Target, a bacterial pleckstrin homology domain-containing protein from Bacillota (possibly one domain of it): MGRKVLFTEEALILKLTGALSLFALKKEIRIPYKAIEDAFVGYFKAPMWMLKMPGTAIPLLNIYEGTFRYRKEWYFLSYEHKVPLVNLELDGSQKYKHIIFEMQNPQEILDELSKRL
Starting binder, an antibody Fv with its heavy (H:) and light (L:) variable domains: VH: DVQLQESGPSLVKPSQTLSLTCSVTGDSKSASRISWIRKFPGNRLEYMGFVTYSGLRQYNPSLKSRISITRDTSKNQYYLDLNSVTTEDTATYYCANSGFDYWGQGTLVTVSA VL: DIVLTQSPATLSVTPGNSVSLSCRASQSVSNSLHWYQQKSHESPRLLIKYASKLESGIPSRFSGSGSGTDFTLSINSVETEDFGMYFCQQKLQEPTTFGGGTKLEIK

Predicted complex (target, then binder):
Amino acid sequence: MGRKVLFTEEALILKLTGALSLFALKKEIRIPYKAIEDAFVGYFKAPMWMLKMPGTAIPLLNIYEGTFRYRKEWYFLSYEHKVPLVNLELDGSQKYKHIIFEMQNPQEILDELSKRL
Amino acid sequence: DVQLQESGPSLVKPSQTLSLTCSVTGDSKSASRISWIRKFPGNRLEYMGFVTYSGLRQYNPSLKSRISITRDTSKNQYYLDLNSVTTEDTATYYCANSGFDYWGQGTLVTVSA
Amino acid sequence: DIVLTQSPATLSVTPGNSVSLSCRASQSVSNSLHWYQQKSHESPRLLIKYASKLESGIPSRFSGSGSGTDFTLSINSVETEDFGMYFCQQKLQEPTTFGGGTKLEIK
């Protein structure tokens, strides 16, 4: 159950398993390294006007899973705690402009990713 | 390529609000997030915060109660407001893109009575 | 916040000699450590990204090494245009932070 990250030769693959894939209505996201403009570990607070398209949002519990639209940009969110998250900002070549997800060791994800950037 | 240029007053009195503009020209897609950075006398650099194209903001906690970074998408301009300034806010202010590979030329702001 | 400590604060060198500048992080930043040059009256210029990747257009006499907490910028055979300030930056964790800088000056 949870989120798993795979590093391929050309892309980072975020896989969702178990209940998370159902809440997000998505099993995986492929993120080409060349599409990544910025990557960092930091907090994220979803704005009130964010639309689900499709996804699960339970704001009182800080649960966000799936595809969201905000001010003409697409977000993929996958988190359920108020903790530092992996934040990926993409270059506009992909559907999502922002991909933000929770991992137990988000800094380790950034460490591995930086080798490929 | 993208070009960034800071503008605003060079002199601000203590307790007032410092207001600066970053104008972005060229390939606007590569400037989807704009950061503000300042350099103090003595050459210390401080990251201040950013705003994204969609208007989401993150601020350095050291400035959180005093700083506001906003954007006007129709003008492709980004704004920095720093409230309640003191002489310690005297610095050269820069804007930069998300990769920090494009910076404006900088504008010196002096805070003096 | 992750503190970056640069040493020495000032480095005097005769052109033609080689130098090394140090940046130490208060906690590991892996290789998410970047180097900038800033000459008088100019904006910072990105030299090295991810500890060791030379930015396009930067002379090959510049090189970077290190990972984790200890990083080095090396300049082989310093040229007169190399004098100025050098800053390191970590971008692993928000807020991004800069070192205090090393001034490279003519001896």
């Amino acid at each position: 159950m949870g989120r798993k990250v795979l590093f391929t030769e050309e892309a980072l693959i975020l896989k969702l398993t178990g209940a998370l894939s159902l809440f997000a209505l998505k099993k995986e996201i492929r993120i080409p390294y060349k599409a990544i403009e910025d990557a960092f570990v930091g907090y994220f607070k979803a704005p009130m006007w964010m639309l689900k398209m499709p996804g699960t949002a339970i704001p009182l519990l800080n649960i966000y899973e799936g595809t969201f639209r905000y001010r003409k940009e697409w977000y993929f969110l996958s988190y359920e705690h108020k903790v530092p998250l992996v934040n990926l900002e993409l270059d506009g070549s992909q559907k999502y402009k922002h991909i933000i997800f929770e991992m137990q060791n988000p800094q380790e994800i950034l460490d591995e990713l930086s080798k490929r950037l | 390529d993208v070009q960034l240029q800071e503008s605003g007053p060079s002199l601000v009195k203590p307790s007032q609000t410092l207001s600066l503009t970053c104008s972005v020209t060229g390939d606007s897609k590569s400037a989807s997030r704009i950061s503000w950075i300042r350099k103090f006398p003595g050459n210390r650099l401080e990251y201040m915060g950013f705003v994204t194209y969609s208007g989401l903001r993150q601020y350095n906690p050291s400035l959180k109660s005093r700083i506001s970074i906003t954007r006007d998408t129709s003008k492709n301009q980004y704004y920095l407001d720093l409230n309640s300034v003191t002489t310690e806010d005297t610095a050269t202010y820069y804007c930069a893109n998300s990769g920090f590979d494009y910076w404006g030329q900088g504008t010196l702001v002096t805070v003096s009575a | 916040d992750i503190v970056l400590t640069q040493s020495p604060a000032t480095l005097s060198v005769t052109p033609g000699n080689s130098v090394s500048l140090s940046c130490r992080a208060s906690q590991s930043v892996s290789n998410s450590l970047h180097w900038y040059q800033q000459k008088s009256h100019e904006s910072p210029r990105l030299l090295i990204k991810y500890a060791s990747k030379l930015e396009s257009g930067i002379p090959s006499r510049f090189s970077g090494s290190g990972s984790g907490t200890d990083f080095t910028l090396s300049i082989n055979s310093v040229e007169t245009e190399d004098f100025g300030m050098y800053f390191c930056q970590q971008k692993l964790q928000e807020p991004t932070t800069f070192g205090g800088g090393t001034k490279l000056e003519i001896k």

Residues were numbered sequentially along each chain. Binder residues carry the prefix H: or L:, and target residues carry none.

The structures, and the verdicts on binding, came from a prediction model's view of the interface; nothing was tested in the lab.

The site combined strand residues (Glu37 to Gly42, Tyr70, Glu73, Tyr75, Glu89, His98), nearby loops (Tyr43, Phe44, Pro47, Arg71) and a helix near the C-terminus (Gln107 to Lys115). In the starting model, H:Arg33 formed salt bridges with acidic Asp38 and Glu89, and L:Lys91 formed another with Asp38. H:Leu56 packed against Phe44, Pro47, Tyr70 and Tyr75, while H:Ser54 hydrogen-bonded nearby. The light chain covered the helix and paired through its backbone with Val41.

The starting binder was the first parent sequence. Each variant was compared with the parent of the moment, and replaced it only if predicted to bind better.

### H:S98Y + L:S30K

H:Ser98, in CDR-H3, lay close to Glu37, Asp38 and Glu89 with only slight contact. L:Ser30, in CDR-L1, packed against Asp111. The H:S98Y + L:S30K variant's affinity for the target was estimated to be much lower than that of the parent sequence, which was kept. The model settled on no reliable binding arrangement, so no new contacts could be read. A bulky tyrosine may have been hard to fit where serine sat, but the pair did not separate the two effects.

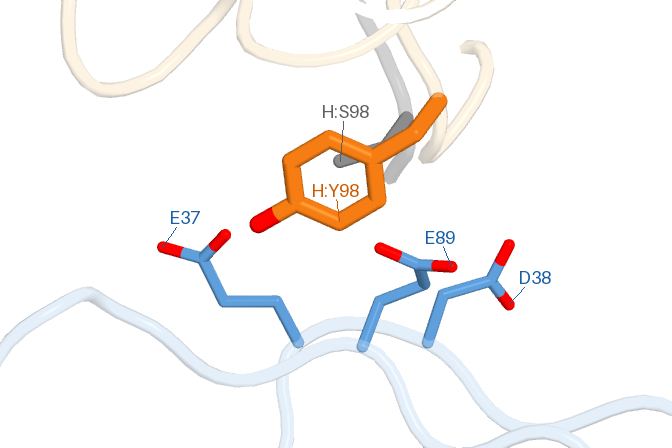
H:S98Y beside target residues Glu37, Asp38 and Glu89, with the old side chain in gray, the new one in orange and the target's residues in blue. Throughout, dashed lines are the polar contacts of just the one model drawn; the text goes by what most predictions agree on, which may be fewer bonds.

### H:S32H + H:R33M + L:Y50M

In CDR-H1, H:Ser32 hydrogen-bonded to Glu89 and H:Arg33 made the salt bridges with Asp38 and Glu89. L:Tyr50, in CDR-L2, packed on Ser114 and Leu117. The complex formed by the target and this triple variant was predicted to be far looser than with the parent sequence, which stayed in place. Again no dependable pose emerged. Uncharged methionine cannot replace arginine's salt bridges, a plausible contributor, although the three mutations were not tested apart.

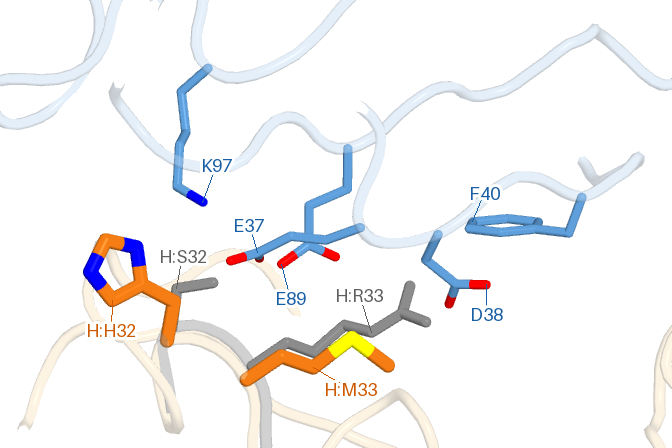
H:S32H and H:R33M laid onto the earlier design's pose, near Glu37, Asp38, Phe40, Glu89 and Lys97.

### H:T52G + L:S30N + L:Q93G

H:Thr52, in CDR-H2, only grazed His98; L:Ser30 packed on Asp111; L:Gln93, in CDR-L3, hydrogen-bonded to Gln107. Carrying these three mutations, the binder was predicted to be essentially unchanged in binding, and the parent sequence remained. Both glycines lacked steady target contacts. L:Asn30, however, hydrogen-bonded to Ser114 and to the backbone of Asp111, and packed on Ser114 and Lys115. The pose also shifted, bringing H:Arg33, H:Phe50 and H:Leu56 against Phe40 while H:Ser54 lost contacts with Tyr70 and Tyr75. Gains and losses may have offset each other.

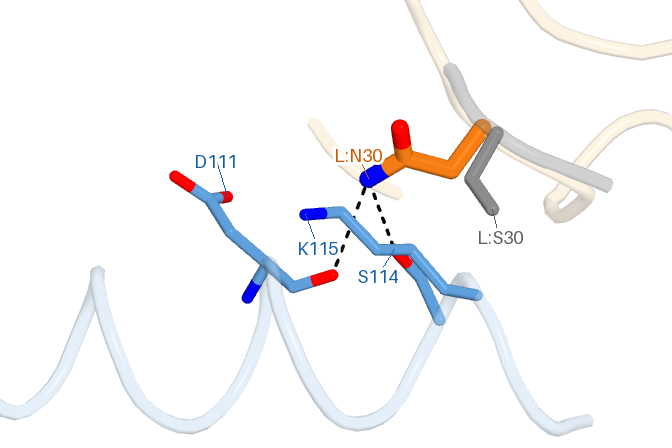
L:S30N near Asp111, Ser114 and Lys115, with the old binder laid onto the new pose.

### H:S54A + L:E94D

H:Ser54, in CDR-H2, packed on Tyr70, hydrogen-bonded to Glu73 and Tyr75, and used its backbone to reach Arg71. L:Glu94, in CDR-L3, packed on Phe40 and paired backbone to backbone with Val41. Affinity for the target following H:S54A + L:E94D was predicted to be roughly maintained relative to the parent sequence, so neither mutation was adopted. H:Ala54 kept only the packing on Tyr70, since alanine has no polar side-chain group. L:Asp94 preserved both of glutamate's contacts, perhaps because the backbone pairing does not depend on side-chain length.

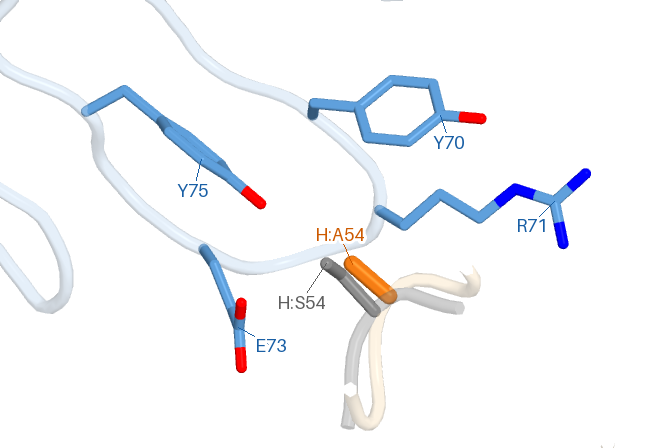
H:S54A near Tyr70, Arg71, Glu73 and Tyr75.

### L:S30D

This single mutation again replaced L:Ser30, which packed on Asp111. From what the model said, L:S30D likely diminished binding severely, and the parent sequence was retained. No trustworthy pose was found. The likely reason is charge: an aspartate here would sit close to the target's own Asp111, and like charges repel. Neutral asparagine had been tolerated at the same position.

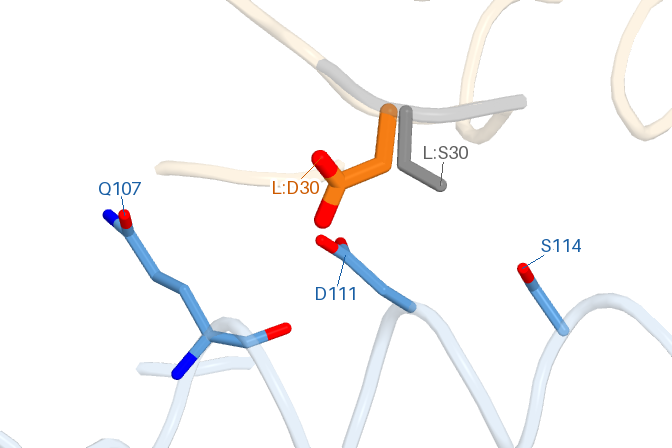
L:S30D laid onto the earlier design's pose, near Gln107, Asp111 and Ser114.

### H:R33Y + L:S30G + L:N31H

H:Arg33 held its salt bridges with Asp38 and Glu89, L:Ser30 packed on Asp111, and L:Asn31, also in CDR-L1, had only marginal contact with the helix. The triple variant was evaluated for its effect on binding to the target, and the predicted call was neutral; the parent sequence stood. H:Tyr33 gave up the salt bridges but hydrogen-bonded to Asp38 and packed on both acidic residues. L:His31 packed on Ser114 and Lys115, with a backbone hydrogen bond to Ser114, while L:Gly30 touched little. Tyrosine's polar hydroxyl and the new helix contacts may have made up for the lost charge pairs.

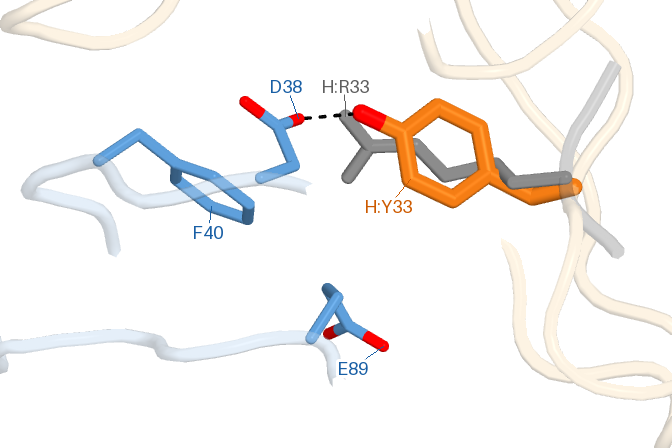
H:R33Y near Asp38, Phe40 and Glu89.

### H:S32W + H:S54E

H:Ser32 hydrogen-bonded to Glu89, and H:Ser54 supplied its cluster of contacts around Tyr70, Arg71, Glu73 and Tyr75. The H:S32W + H:S54E variant's affinity for the target was estimated to be close to that of the parent sequence, which was kept. H:Trp32 packed on Tyr75 and His98. H:Glu54 packed on Phe44, Pro47 and Tyr70 and kept a hydrogen bond to Tyr75, but not the one to Glu73. As the pose shifted, some packing by H:Tyr53, H:Leu56 and L:Tyr50 disappeared. New aromatic packing may have balanced these losses.

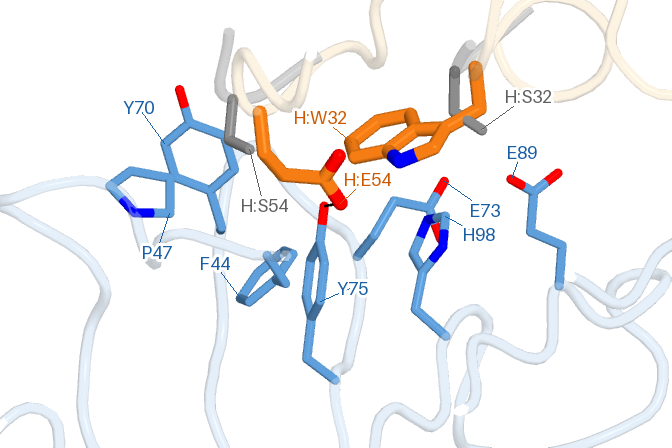
H:S32W and H:S54E near Phe44, Pro47, Tyr70, Glu73, Tyr75, Glu89 and His98, with the old binder laid onto the new pose.

### H:L56Y + L:S30K

H:Leu56, in CDR-H2, filled the pocket lined by Phe44, Pro47, Tyr70 and Tyr75; L:Ser30 packed on Asp111. The complex formed by the target and this double variant was predicted to be about as tight as with the parent sequence, so neither change was carried forward. H:Tyr56 moved to Gly42 and Tyr43, abandoning the pocket, and the pose shifted. H:Arg33 lost its salt bridge with Glu89 but gained packing on Phe40. L:Lys30 still packed on Asp111, whose opposite charge may suit lysine. Lysine here was therefore tolerable in at least one context, which casts more suspicion on H:S98Y in the earlier pair.

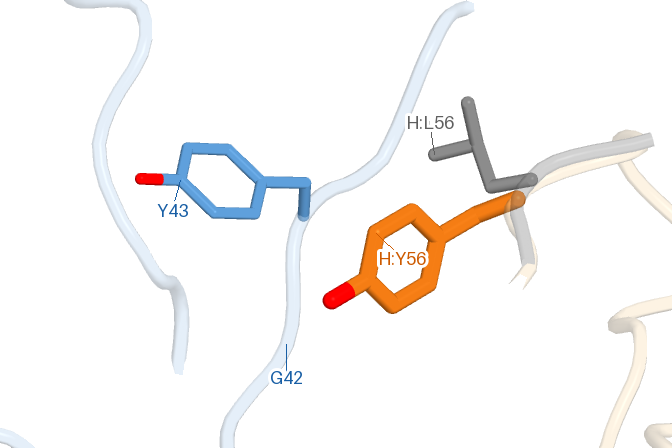
H:L56Y near Gly42 and Tyr43, with the old binder laid onto the new pose.

### L:L92T + L:E94M

Both residues sat in CDR-L3 and paired through their backbones with Val41. L:Leu92 also packed on Gln107 and Leu110, and L:Glu94 on Phe40. Carrying both mutations, the binder was predicted to be improved in binding, and the pair entered the parent sequence. Both backbone pairings survived. L:Thr92 exchanged leucine's packing for a hydrogen bond to Gln107, while L:Met94 stayed on Phe40. A polar partner for glutamine and a nonpolar one for phenylalanine both make chemical sense, but the credit cannot be divided.

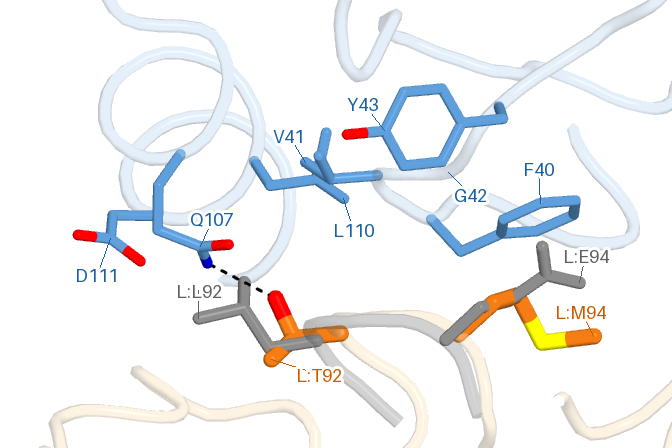
L:L92T and L:E94M near Phe40, Val41, Gly42, Tyr43, Gln107, Leu110 and Asp111.

### H:S32N + H:S54K

In the new parent, H:Ser32 had no steady target contact, while H:Ser54 packed on Tyr70 and Glu73 and hydrogen-bonded to Glu73 and Tyr75. Affinity for the target following H:S32N + H:S54K was predicted to decrease sharply, and the parent sequence was unchanged. The model offered no reliable pose. Lysine's positive charge near Arg71 may have been unwelcome, despite Glu73 nearby, but the pairing leaves this unproven.

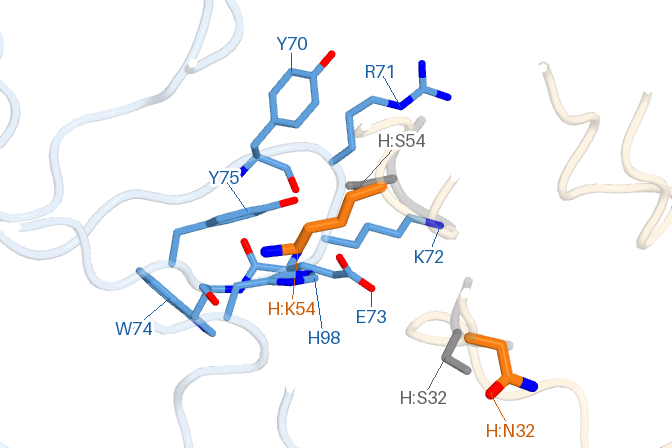
H:S32N and H:S54K laid onto the earlier design's pose, near Tyr70, Arg71, Lys72, Glu73, Trp74, Tyr75 and His98.

### L:N31Y

L:Asn31, in CDR-L1, contributed a backbone hydrogen bond to Ser114. From what the model said, L:N31Y likely enhanced binding, and it joined the parent sequence. L:Tyr31 kept that backbone bond and added packing on Ser114 and Lys115. The larger aromatic side chain probably covered more of the helix. Elsewhere, H:Tyr53 regained Glu73, L:Tyr50 regained Ser114, and H:Ser98 hydrogen-bonded to Glu37.

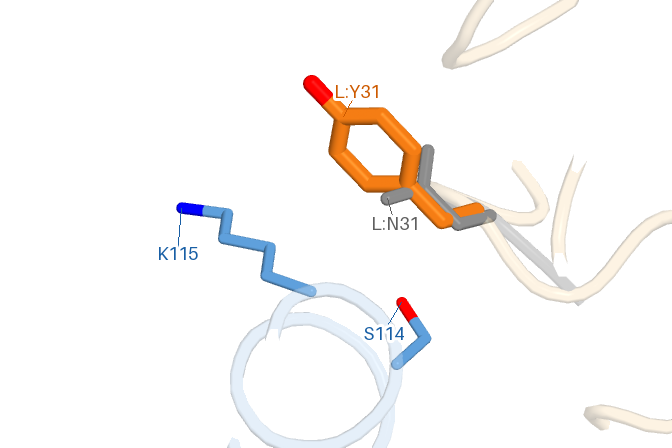
L:N31Y near Ser114 and Lys115.

### H:L56I + H:G99K

H:Leu56 packed on Phe44, Pro47, Tyr70 and Tyr75; H:Gly99, in CDR-H3, had no steady target contact. The double variant was evaluated for its effect on binding to the target, and the predicted call was favorable, so both mutations were adopted. H:Ile56 retained packing on Pro47, Tyr70 and Tyr75, and H:Lys99 now packed on Glu37. Lysine's charge is opposite to glutamate's, which may have helped, though the two mutations were never separated.

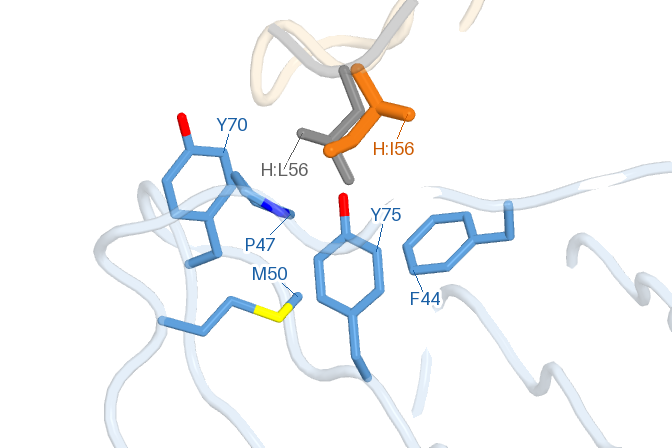
H:L56I near Phe44, Pro47, Met50, Tyr70 and Tyr75.

### L:S32D

L:Ser32, in CDR-L1, came near Ser114 without substantial contact. The L:S32D variant's affinity for the target was estimated to be far lower than that of the parent sequence, which was retained. Yet L:Asp32 lay against Ser114 just as lightly, and L:Thr92 and L:Gln93 even gained packing on Leu110 and Gln107. The contacts do not explain the drop.

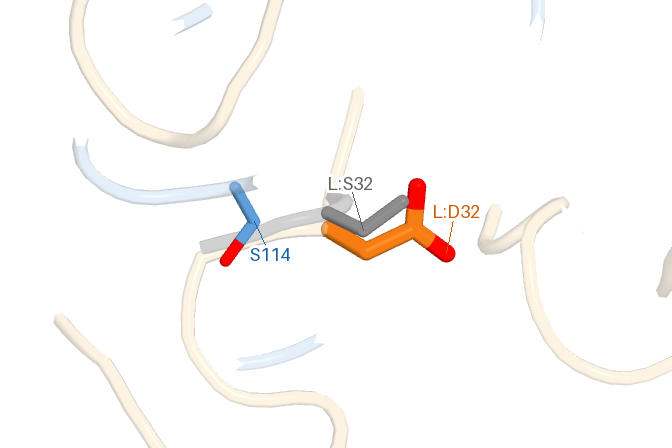
L:S32D near Ser114.

### H:K29D + H:Q58N + L:S30G

H:Lys29, in CDR-H1, made no steady target contact. H:Gln58, in CDR-H2, hydrogen-bonded to the backbone of Tyr43. L:Ser30 packed on Asp111 and hydrogen-bonded to its backbone and to Ser114. The complex formed by the target and this triple variant was predicted to be tighter than with the parent sequence, and all three mutations were carried forward. H:Asp29 still touched nothing steadily, and H:Asn58 only skimmed Phe40 and Tyr43. L:Gly30 made a backbone hydrogen bond to Asp111, joined by one from L:Ser28. H:Arg33 lost packing on Asp38, and L:Tyr50 on Ser114. The contacts give no clear account of the gain, nor of which mutation mattered.

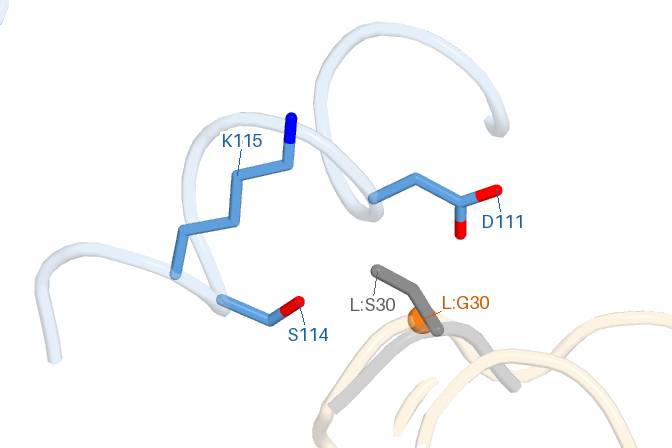
L:S30G near Asp111, Ser114 and Lys115.

### L:T92W

L:Thr92, in CDR-L3, paired with Val41 through its backbone and hydrogen-bonded to Gln107. Carrying L:T92W, the binder was predicted to be impaired in binding, and the parent sequence was kept. L:Trp92 preserved the backbone pairing and packed on Gln107 and Leu110, but the hydrogen bond to Gln107 was gone, as were those from L:Ser28 and L:Gly30 to Asp111. Tryptophan's bulk may have disturbed the neighboring loop.

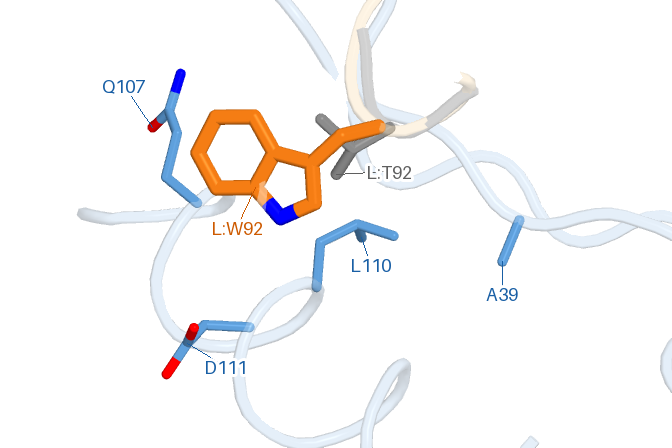
L:T92W near Ala39, Gln107, Leu110 and Asp111.

### The best design and its lessons

The best design overall was the parent sequence left standing, with H:K29D, H:L56I, H:Q58N, H:G99K, L:S30G, L:N31Y, L:L92T and L:E94M. It was predicted to bind far better than the starting binder.

Best binder, heavy and light variable domains: VH: DVQLQESGPSLVKPSQTLSLTCSVTGDSDSASRISWIRKFPGNRLEYMGFVTYSGIRNYNPSLKSRISITRDTSKNQYYLDLNSVTTEDTATYYCANSKFDYWGQGTLVTVSA VL: DIVLTQSPATLSVTPGNSVSLSCRASQSVGYSLHWYQQKSHESPRLLIKYASKLESGIPSRFSGSGSGTDFTLSINSVETEDFGMYFCQQKTQMPTTFGGGTKLEIK

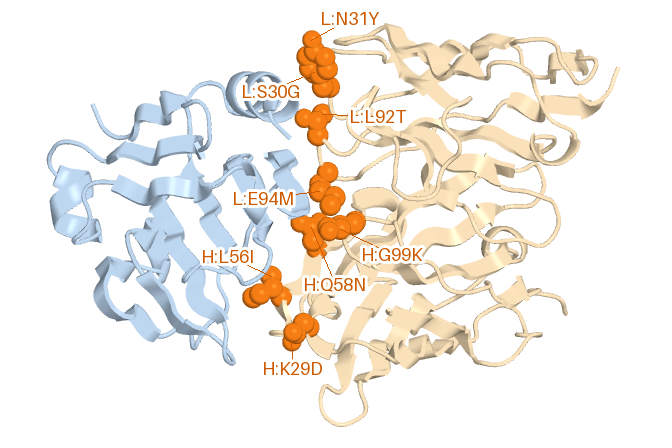
The whole complex of target (pale blue) and best binder (pale orange), with the side chains that differ from the start as orange spheres.

The predictions favor positive charge facing the acidic patch: H:Arg33 and L:Lys91 in salt bridges, and probably H:Lys99 beside Glu37. At H:33, tyrosine was tolerated in one combination, whereas methionine appeared in a strongly unfavorable one. Position H:56 suits a branched nonpolar side chain against Pro47, Tyr70 and Tyr75; isoleucine came with a gain, while tyrosine left the pocket without a predicted net change. At H:54, small polar serine serves well. Alanine and glutamate were tolerated in combinations, but lysine, near Arg71, is best avoided.

Along the helix, L:31 favors an aromatic residue, the clearest lesson because L:N31Y was tested alone. L:30 accepts glycine, asparagine and, in one context, lysine, but not aspartate near Asp111. L:92 favors threonine over tryptophan, and L:94 can carry methionine against Phe40. Aspartate at L:32 is also to be avoided, for reasons the contacts do not show, and tyrosine at H:98 looks risky. One blemish remains: framework H:Arg71 lies close to the target's Arg71, placing like charges together.